Mutating a helical minibinder against a Pseudomonas DUF2846 protein

The target, a DUF2846 domain-containing protein from the Pseudomonas putida group: MRSFFNFKAYSVVTLAALVSACASPFSEPEIKPAHLKVYDSLTKRVLVVEAIDDTYVGASGVYDIQPGAHEIKVNISGAKELPKGRGCSRTLKHHRFQSEQVYAVVESYWDGVPSVVLKGARGEIFAHEDISDCII

The starting 78-residue minibinder: SEEEERKRRIRKEKYELIEEMFEVDLIFPHQIHNLKQQIEETGDEEVKRQYEQTLQQKQQAHRYYMQQLDQKIQQLSQ

This is the structural model for those sequences.
Amino acid sequence: MRSFFNFKAYSVVTLAALVSACASPFSEPEIKPAHLKVYDSLTKRVLVVEAIDDTYVGASGVYDIQPGAHEIKVNISGAKELPKGRGCSRTLKHHRFQSEQVYAVVESYWDGVPSVVLKGARGEIFAHEDISDCII
Amino acid sequence: SEEEERKRRIRKEKYELIEEMFEVDLIFPHQIHNLKQQIEETGDEEVKRQYEQTLQQKQQAHRYYMQQLDQKIQQLSQ
């Protein structure tokens, strides 16, 4: 896996667009984003962020997110080996993404139920959505 | 600069620890789920007790590793 900084450097065009929007000559100091990382599933399903706040985004393992409330639309697919679940999407809502904090989208469990989960770096569960009907 | 290089090294180390924390917090809930299913499915009381003991050990290890990584991350954030 590429380092967090190296991946950001290779994605400069996408991240630069966000930074450029904050870098006008009359702007406040740059607002540092939160970081969202998408993890591979241990069950061979593929998690892909499709959209952030209803804006479609390119496939990536890492995204920069402005502080504040955001909705993360995640597609859960069975990959090439498990085509069931293809086209299954869930929306993770979190009201307070914080600057410089790192968040993860993972396939996990909530109260014993297979779920896609938004996790914080201290093990917090900020959002979860049931995916049982996507994985049968 | 030397200060910028130091800040980059600290950020890199912090993010590596955070990534390790997410890996731990991905693996342990999966293992715990599988053990709970085995406990439900097992008819042998002695095997069930062994699985329940393993489950408790896994839950304790999960909390321990998360606490250790969190403490290291907090030390770097000072």
């Amino acid at each position: 896996m590429r380092s967090f900084f190296n991946f950001k450097a290779y994605s400069v065009v996408t991240l630069a667009a966000l930074v450029s929007a904050c870098a006008s000559p009359f702007s406040e100091p740059e607002i540092k984003p939160a970081h969202l990382k998408v993890y591979d599933s241990l069950t061979k399903r593929v998690l892909v962020v499709e959209a952030i706040d209803d804006t479609y985004v390119g496939a990536s393992g890492v995204y920069d997110i402005q502080p504040g409330a955001h909705e993360i639309k995640v597609n859960i697919s069975g990959a090439k080996e498990l085509p069931k679940g293809r086209g299954c999407s869930r929306t993770l809502k979190h009201h307070r993404f914080q600057s410089e904090q790192v968040y993860a989208v993972v396939e996990s469990y909530w109260d014993g139920v297979p779920s896609v989960v938004l996790k914080g770096a201290r093990g917090e569960i900020f959002a979860h959505e049931d995916i049982s009907d996507c994985i049968i | 600069s030397e200060e910028e290089e130091r800040k980059r090294r600290i950020r890199k180390e912090k993010y590596e620890l955070i990534e390790e924390m997410f890996e731990v917090d991905l693996i342990f809930p999966h293992q715990i789920h599988n053990l709970k299913q085995q406990i439900e499915e097992t008819g042998d009381e002695e095997v069930k007790r062994q699985y329940e003991q393993t489950l408790q050990q896994k839950q304790q290890a999960h909390r321990y590793y998360m606490q250790q990584l969190d403490q290291k991350i907090q030390q770097l954030s000072q």

The site was a patch of strands and loops. The target's Y39, V102 and A104 offered a largely nonpolar surface, with L42 and Y109 on nearby loops and positive charges at K37, K119 and R122. The binder's first helix lay across this patch, while its second reached R122. All structures and binding changes here were computed, not observed in experiments. Each variant was built on the best design so far, the template, and compared with it.

According to the model, E19L, P29D and I73E together likely enhanced binding greatly. Position 19 traded a salt bridge with target K37 for packing against it. P29 had only grazed the target, but D29 hydrogen-bonded to its S108 and paired with K119, while E73 formed a new salt bridge with its R122. Matching those positive charges plausibly helped, though no mutation was tested alone. This became the template.

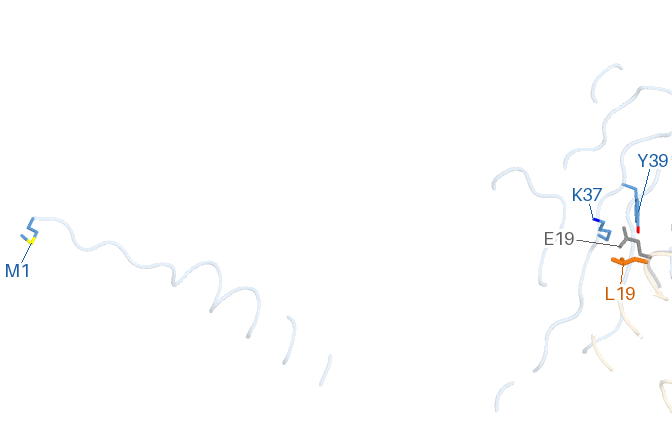
E19L near target K37 and Y39, with the old side chain gray, the new one orange and target residues blue. Here and below, any dashes link polar atoms that lie close in one sampled model; the text counts only contacts that most of the models share.

For F22T, D25N and L26H, predicted binding was far lower. F22 had covered target Y39, V102 to A104 and K119 to A121, whereas the small threonine reached only Y39 and A104. N25 gave up the salt bridge to target K119 for contacts with A121 and R122, and the pose shifted. H26 added packing on target Y39 and V106, apparently too little to compensate.

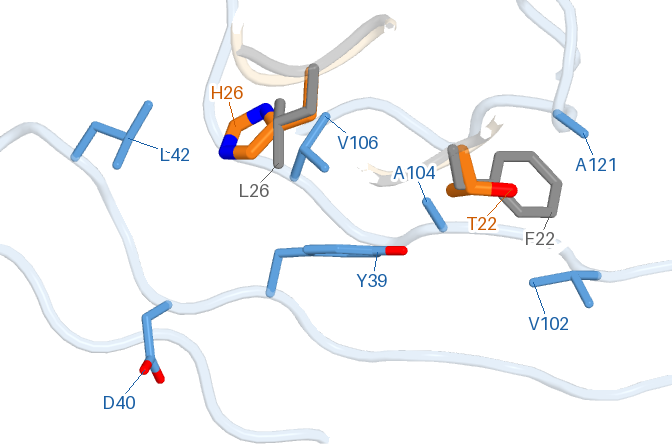
F22T and L26H near target Y39, L42 and A104, with the old binder laid onto the new pose.

The variant with L19V and F22L had a predicted affinity similar to the template's and was not kept. L22 held on to target Y39, A104 and A121, while V19 touched K37 and also V102, which position 22 had released. A smaller hydrophobic residue thus seemed tolerable at 22, perhaps because its neighbor covered some of the gap.

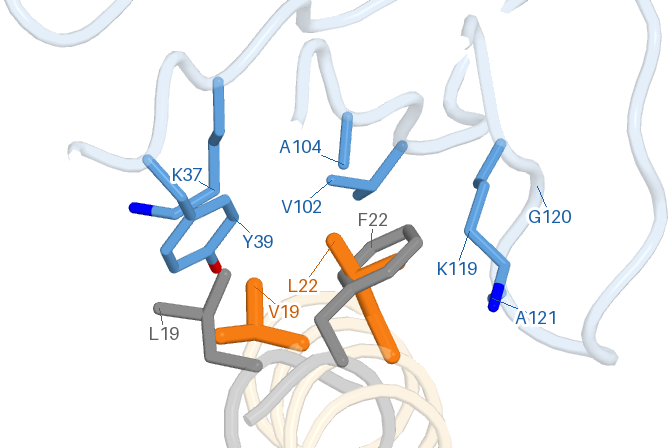
F22L and L19V near target K37, Y39, V102 and A104.

With F22W, D25K, D29S and H30W, affinity probably sank far below the template's. The model could not place the binder reliably, leaving no new contacts to read. Both acids that had paired with target K119 were gone, one replaced by a like charge, and the tryptophans may have been too bulky.

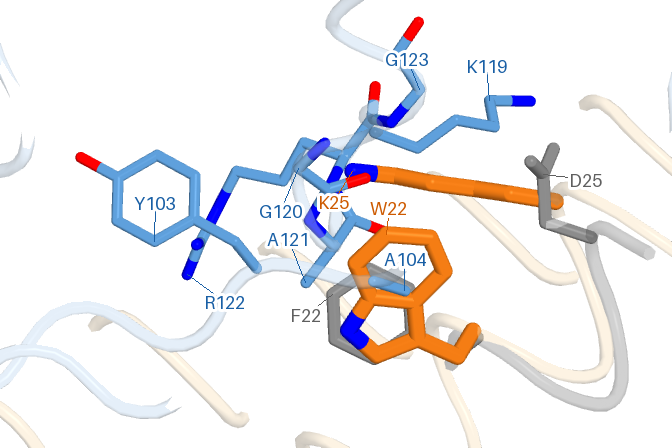
F22W and D25K near target A104, K119 and A121, overlaid on the template's pose.

In the L19M, H30V, D70S and E73D variant, the modeled association was much weaker, and no dependable pose emerged. H30 had packed on target L42 and Y109, which valine might not span. Removing one acid and shortening the other could also have loosened the second helix's hold on target R122.

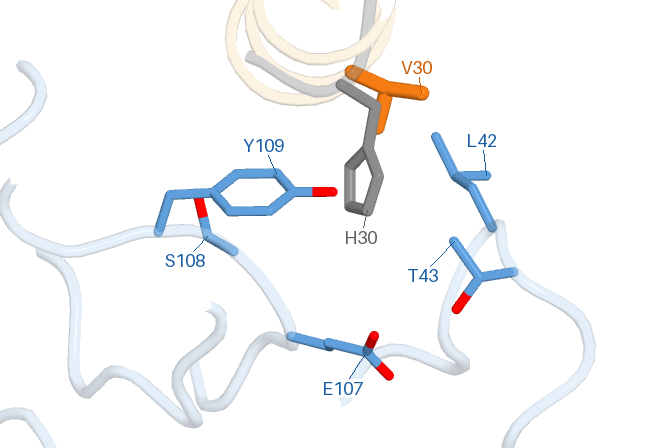
H30V near target L42 and Y109, overlaid on the template's pose.

Modeling suggested that the binder roughly retained its affinity with L26N and D29E, so the template stayed. N26 only brushed target L42, where leucine had packed, and E29 kept the negative charge without steady bonds to target S108 or K119. The contacts did not explain why these losses cost so little.

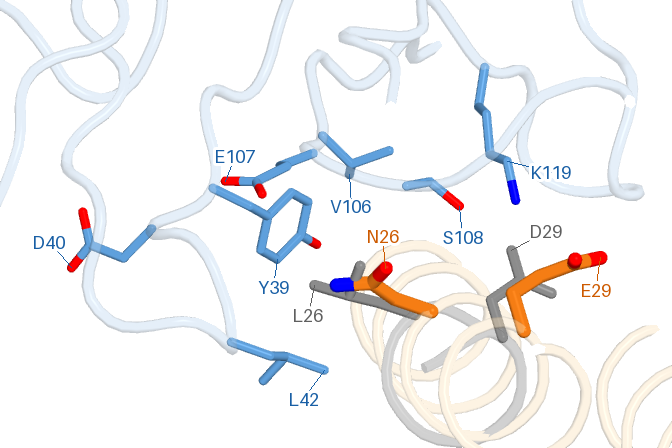
L26N and D29E near target L42, S108 and K119.

By the model's account, I18M, F22Y and L26F likely diminished binding sharply. The old residues had packed against the target's nonpolar surface, and the variant had no trustworthy pose. Crowding was a possible cause, since tyrosine added a hydroxyl at the closely surrounded position 22 and phenylalanine added bulk a turn away.

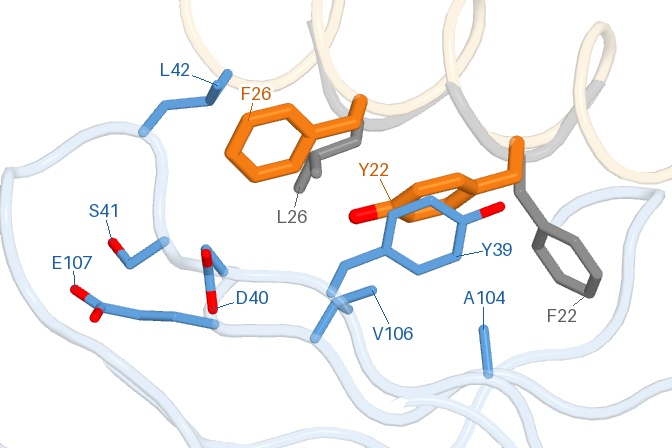
F22Y and L26F near target Y39, L42 and A104, overlaid on the template's pose.

For F22R, L26I, D70E and E73L, computed binding was again far lower, with the binder's placement uncertain. Arginine brought a charge to the position that had covered target V102 and A104, and L73 could not form a salt bridge with target R122. Either might have done the damage.

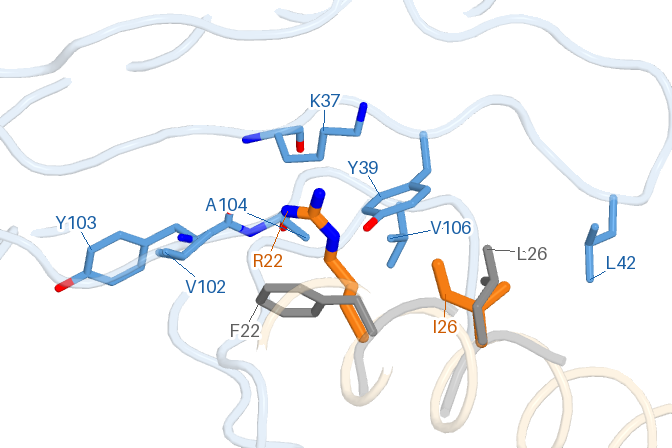
F22R and L26I near target Y39, L42 and V102, overlaid on the template's pose.

Variant D29Y with H33F came out far below the template in predicted affinity. No convincing complex was found. Tyrosine removed the charge that had paired with target K119 and may have crowded S108, while the effect of replacing H33, which had rested on target Y109, could not be separated out.

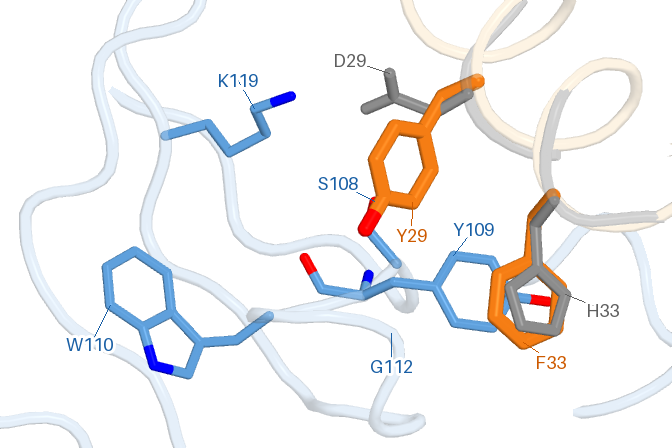
D29Y and H33F near target S108, Y109 and K119, overlaid on the template's pose.

The affinity of the Y15L, H33V and M66F variant probably fell well short of the template's. The binder's Y15 had packed on target V102, but its replacement met the target's own L15 instead. V33 still touched target Y109, and position 66 remained marginal. Losing the V102 contact may have mattered, though the contacts hardly explained so large a drop.

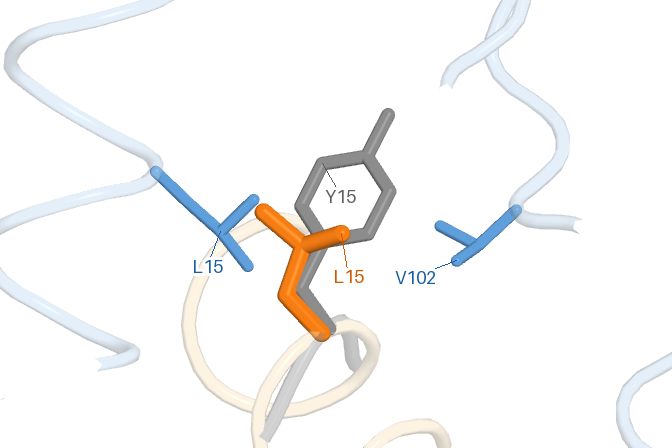
Y15L with target L15 and V102, the old binder laid onto the new pose.

With L19V and I27L, the bond to the target was predicted to be weaker than the template's. V19 still packed on target K37, and position 27 still only skimmed L42. Nearby, the binder's E23 left target Y39, and L26 moved from L42 to Y39. Since L19V had appeared earlier without a net loss, its effect may have depended on its neighbors, or I27L may have been responsible.

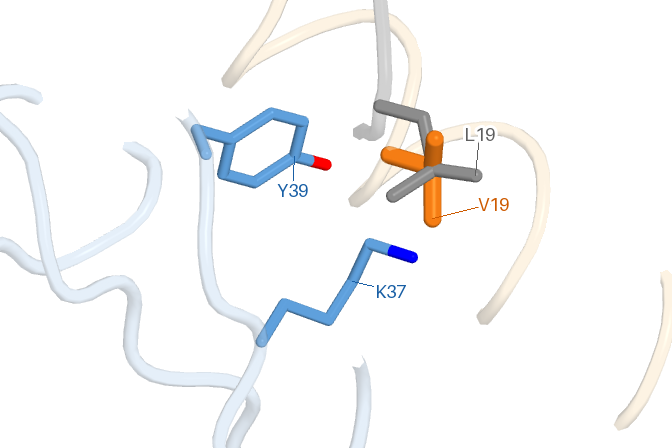
L19V near target K37 and Y39.

The model suggested that the binder gained affinity with M21S, L26Q, Q31E and K72Y. S21 gave up most of methionine's contact with target A121 and R122, Q26 kept the packing on L42, and the binder's I27 now joined it there. Positions 31 and 72 stayed clear of the target. Glutamine may have suited a spot lined by both a leucine and polar backbone, but the source of the gain was unclear. This became the new template.

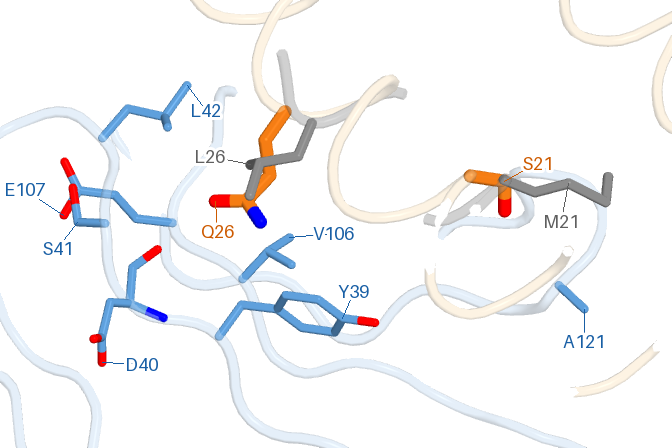
L26Q and M21S near target L42, E107 and A121.

From the model's results, L19K and F22Q likely cut binding severely. The binder took a different pose, with K19 on target Y39 instead of K37, and Q22 over by V106, E107 and K119. A polar amide was presumably a poor substitute for the phenyl ring, and lysine may have been repelled by target K37.

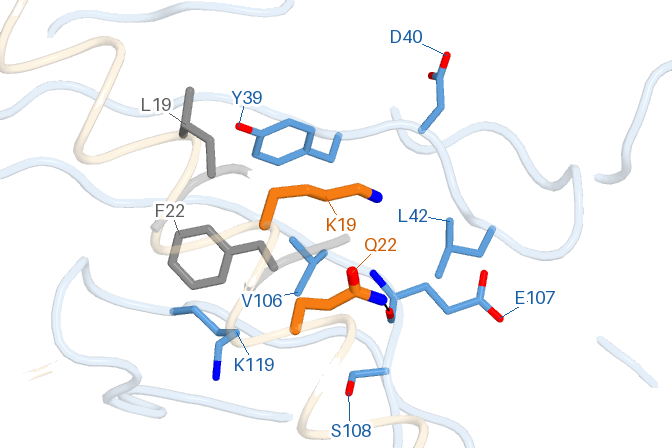
F22Q and L19K near target Y39, V106, E107 and K119.

For L19Y, Q26M, H30M and D70W, predicted binding held about steady, and the template was unchanged. Y19 added target V102 to its contacts, M26 added Y39 and V106, and M30 stayed on L42. W70 replaced the salt bridge to target R122 with packing on it and a hydrogen bond to the A121 backbone. The extra packing may have offset the lost charge pair.

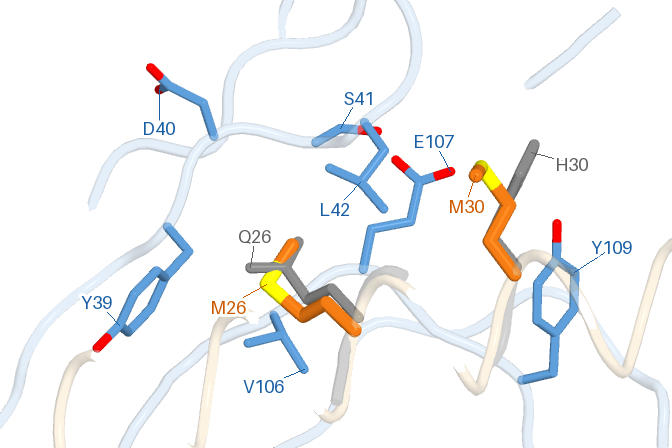
Q26M and H30M near target Y39, L42 and V106.

The I18M and E23S variant ranked below the template in predicted affinity. M18 touched target V102 and A121 just as isoleucine had, but S23 scarcely reached target Y39, where glutamate had packed. That loss, or the more flexible methionine, may have outweighed a new hydrogen bond from Q26 to the target's E107 backbone.

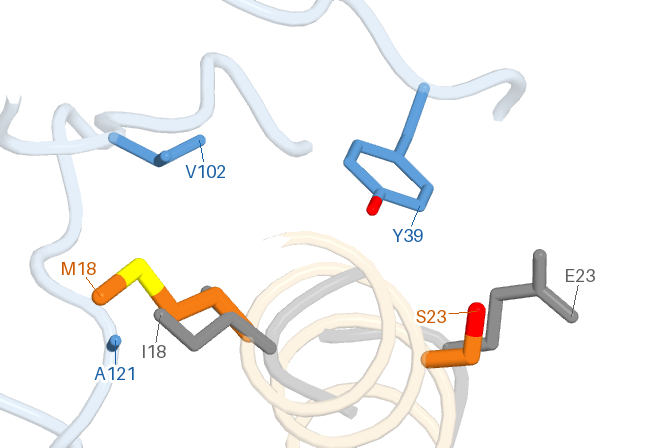
I18M and E23S near target Y39, V102 and A121.

With E3Q and I32L, affinity probably rose far above the template's. Neither position made steady contact with the target, before or after. Elsewhere, Q26 gained a hydrogen bond to the target's E107 backbone, and L69 packed on its R122. Leucine favors helices more than isoleucine does and might have adjusted how the binder sat, but the contacts did not account for the size of the gain. Both mutations entered the template.

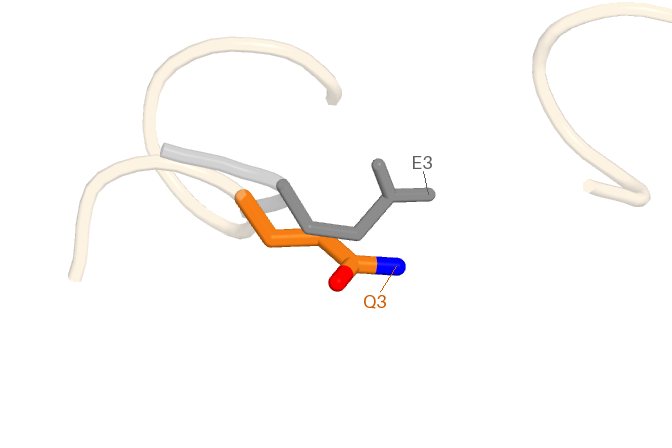
E3Q, with no target residue close enough to be drawn.

In the S21R, L69K and E73S variant, the computed interaction was much weaker. R21 reached target R122 through packing and a backbone hydrogen bond, but positions 69 and 73 let go of that arginine, as did the unchanged M66 and D70. Adding positive charges and removing an acid beside it probably drove the second helix off.

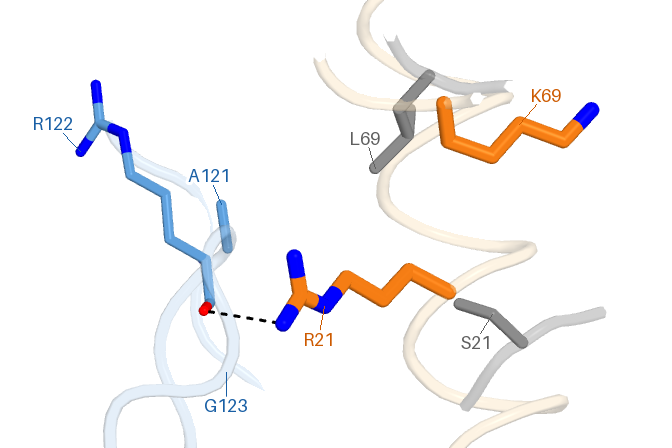
S21R and L69K near target A121, R122 and G123.

Modeling suggested that the binder lost a great deal of affinity with D25V, D29L and D70N, and its pose could not be settled. The three aspartates had formed salt bridges with target K119 and R122, and neutralizing them together likely left those charges poorly matched.

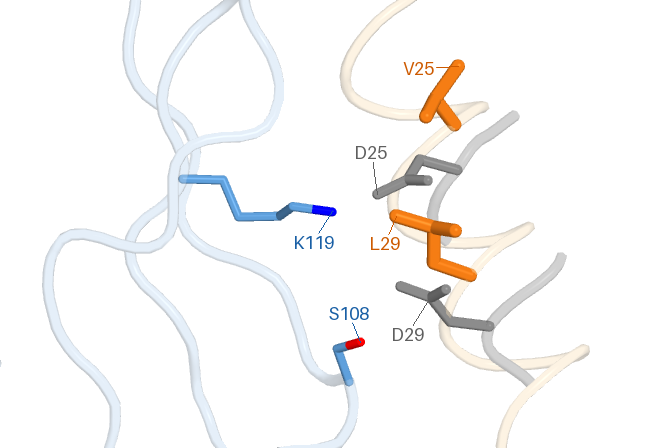
D29L and D25V near target S108 and K119, overlaid on the template's pose.

The best design was the E3Q and I32L variant, which also carried E19L, M21S, L26Q, P29D, Q31E, K72Y and I73E. It had a confidently modeled interface and was predicted to bind far better than the start.

Its sequence: SEQEERKRRIRKEKYELILESFEVDQIFDHELHNLKQQIEETGDEEVKRQYEQTLQQKQQAHRYYMQQLDQYEQQLSQ

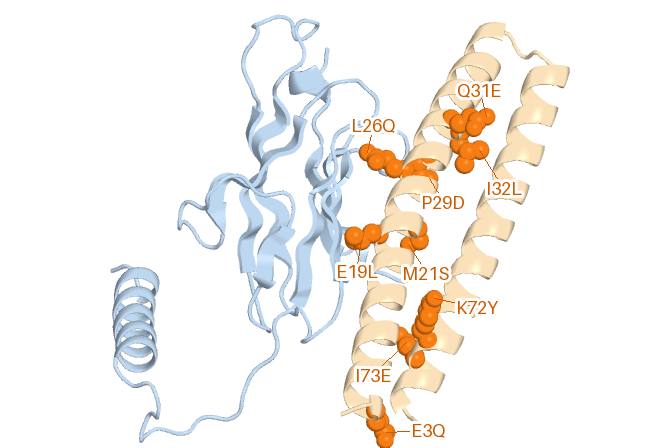
The final complex, with the target pale blue, the binder pale orange and side chains that differ from the start as orange spheres.

Mutations always came in groups, so the lessons were inferences. The predictions favored a hydrophobic residue of moderate size at binder position 22, over target Y39, V102 and A104. Phenylalanine served throughout and leucine was tolerated once, while variants with threonine, glutamine, arginine, tyrosine or tryptophan all fared badly. Y15, I18 and L19 extended that packing toward target V102 and K37.

Around this center, the predictions favored acids at binder positions 25 and 29 for target K119, and at 70 and 73 for R122, backed by packing from M66 and L69. Position 70 could also take tryptophan in one combination. Position 26 accepted several side chains, with glutamine in the best design both touching target L42 and hydrogen-bonding to nearby backbone, while H30 and H33 covered target Y109. The changes to avoid were polar or oversized residues at 22, removal of the acids facing K119, and new positive charges beside the target's lysines and arginine.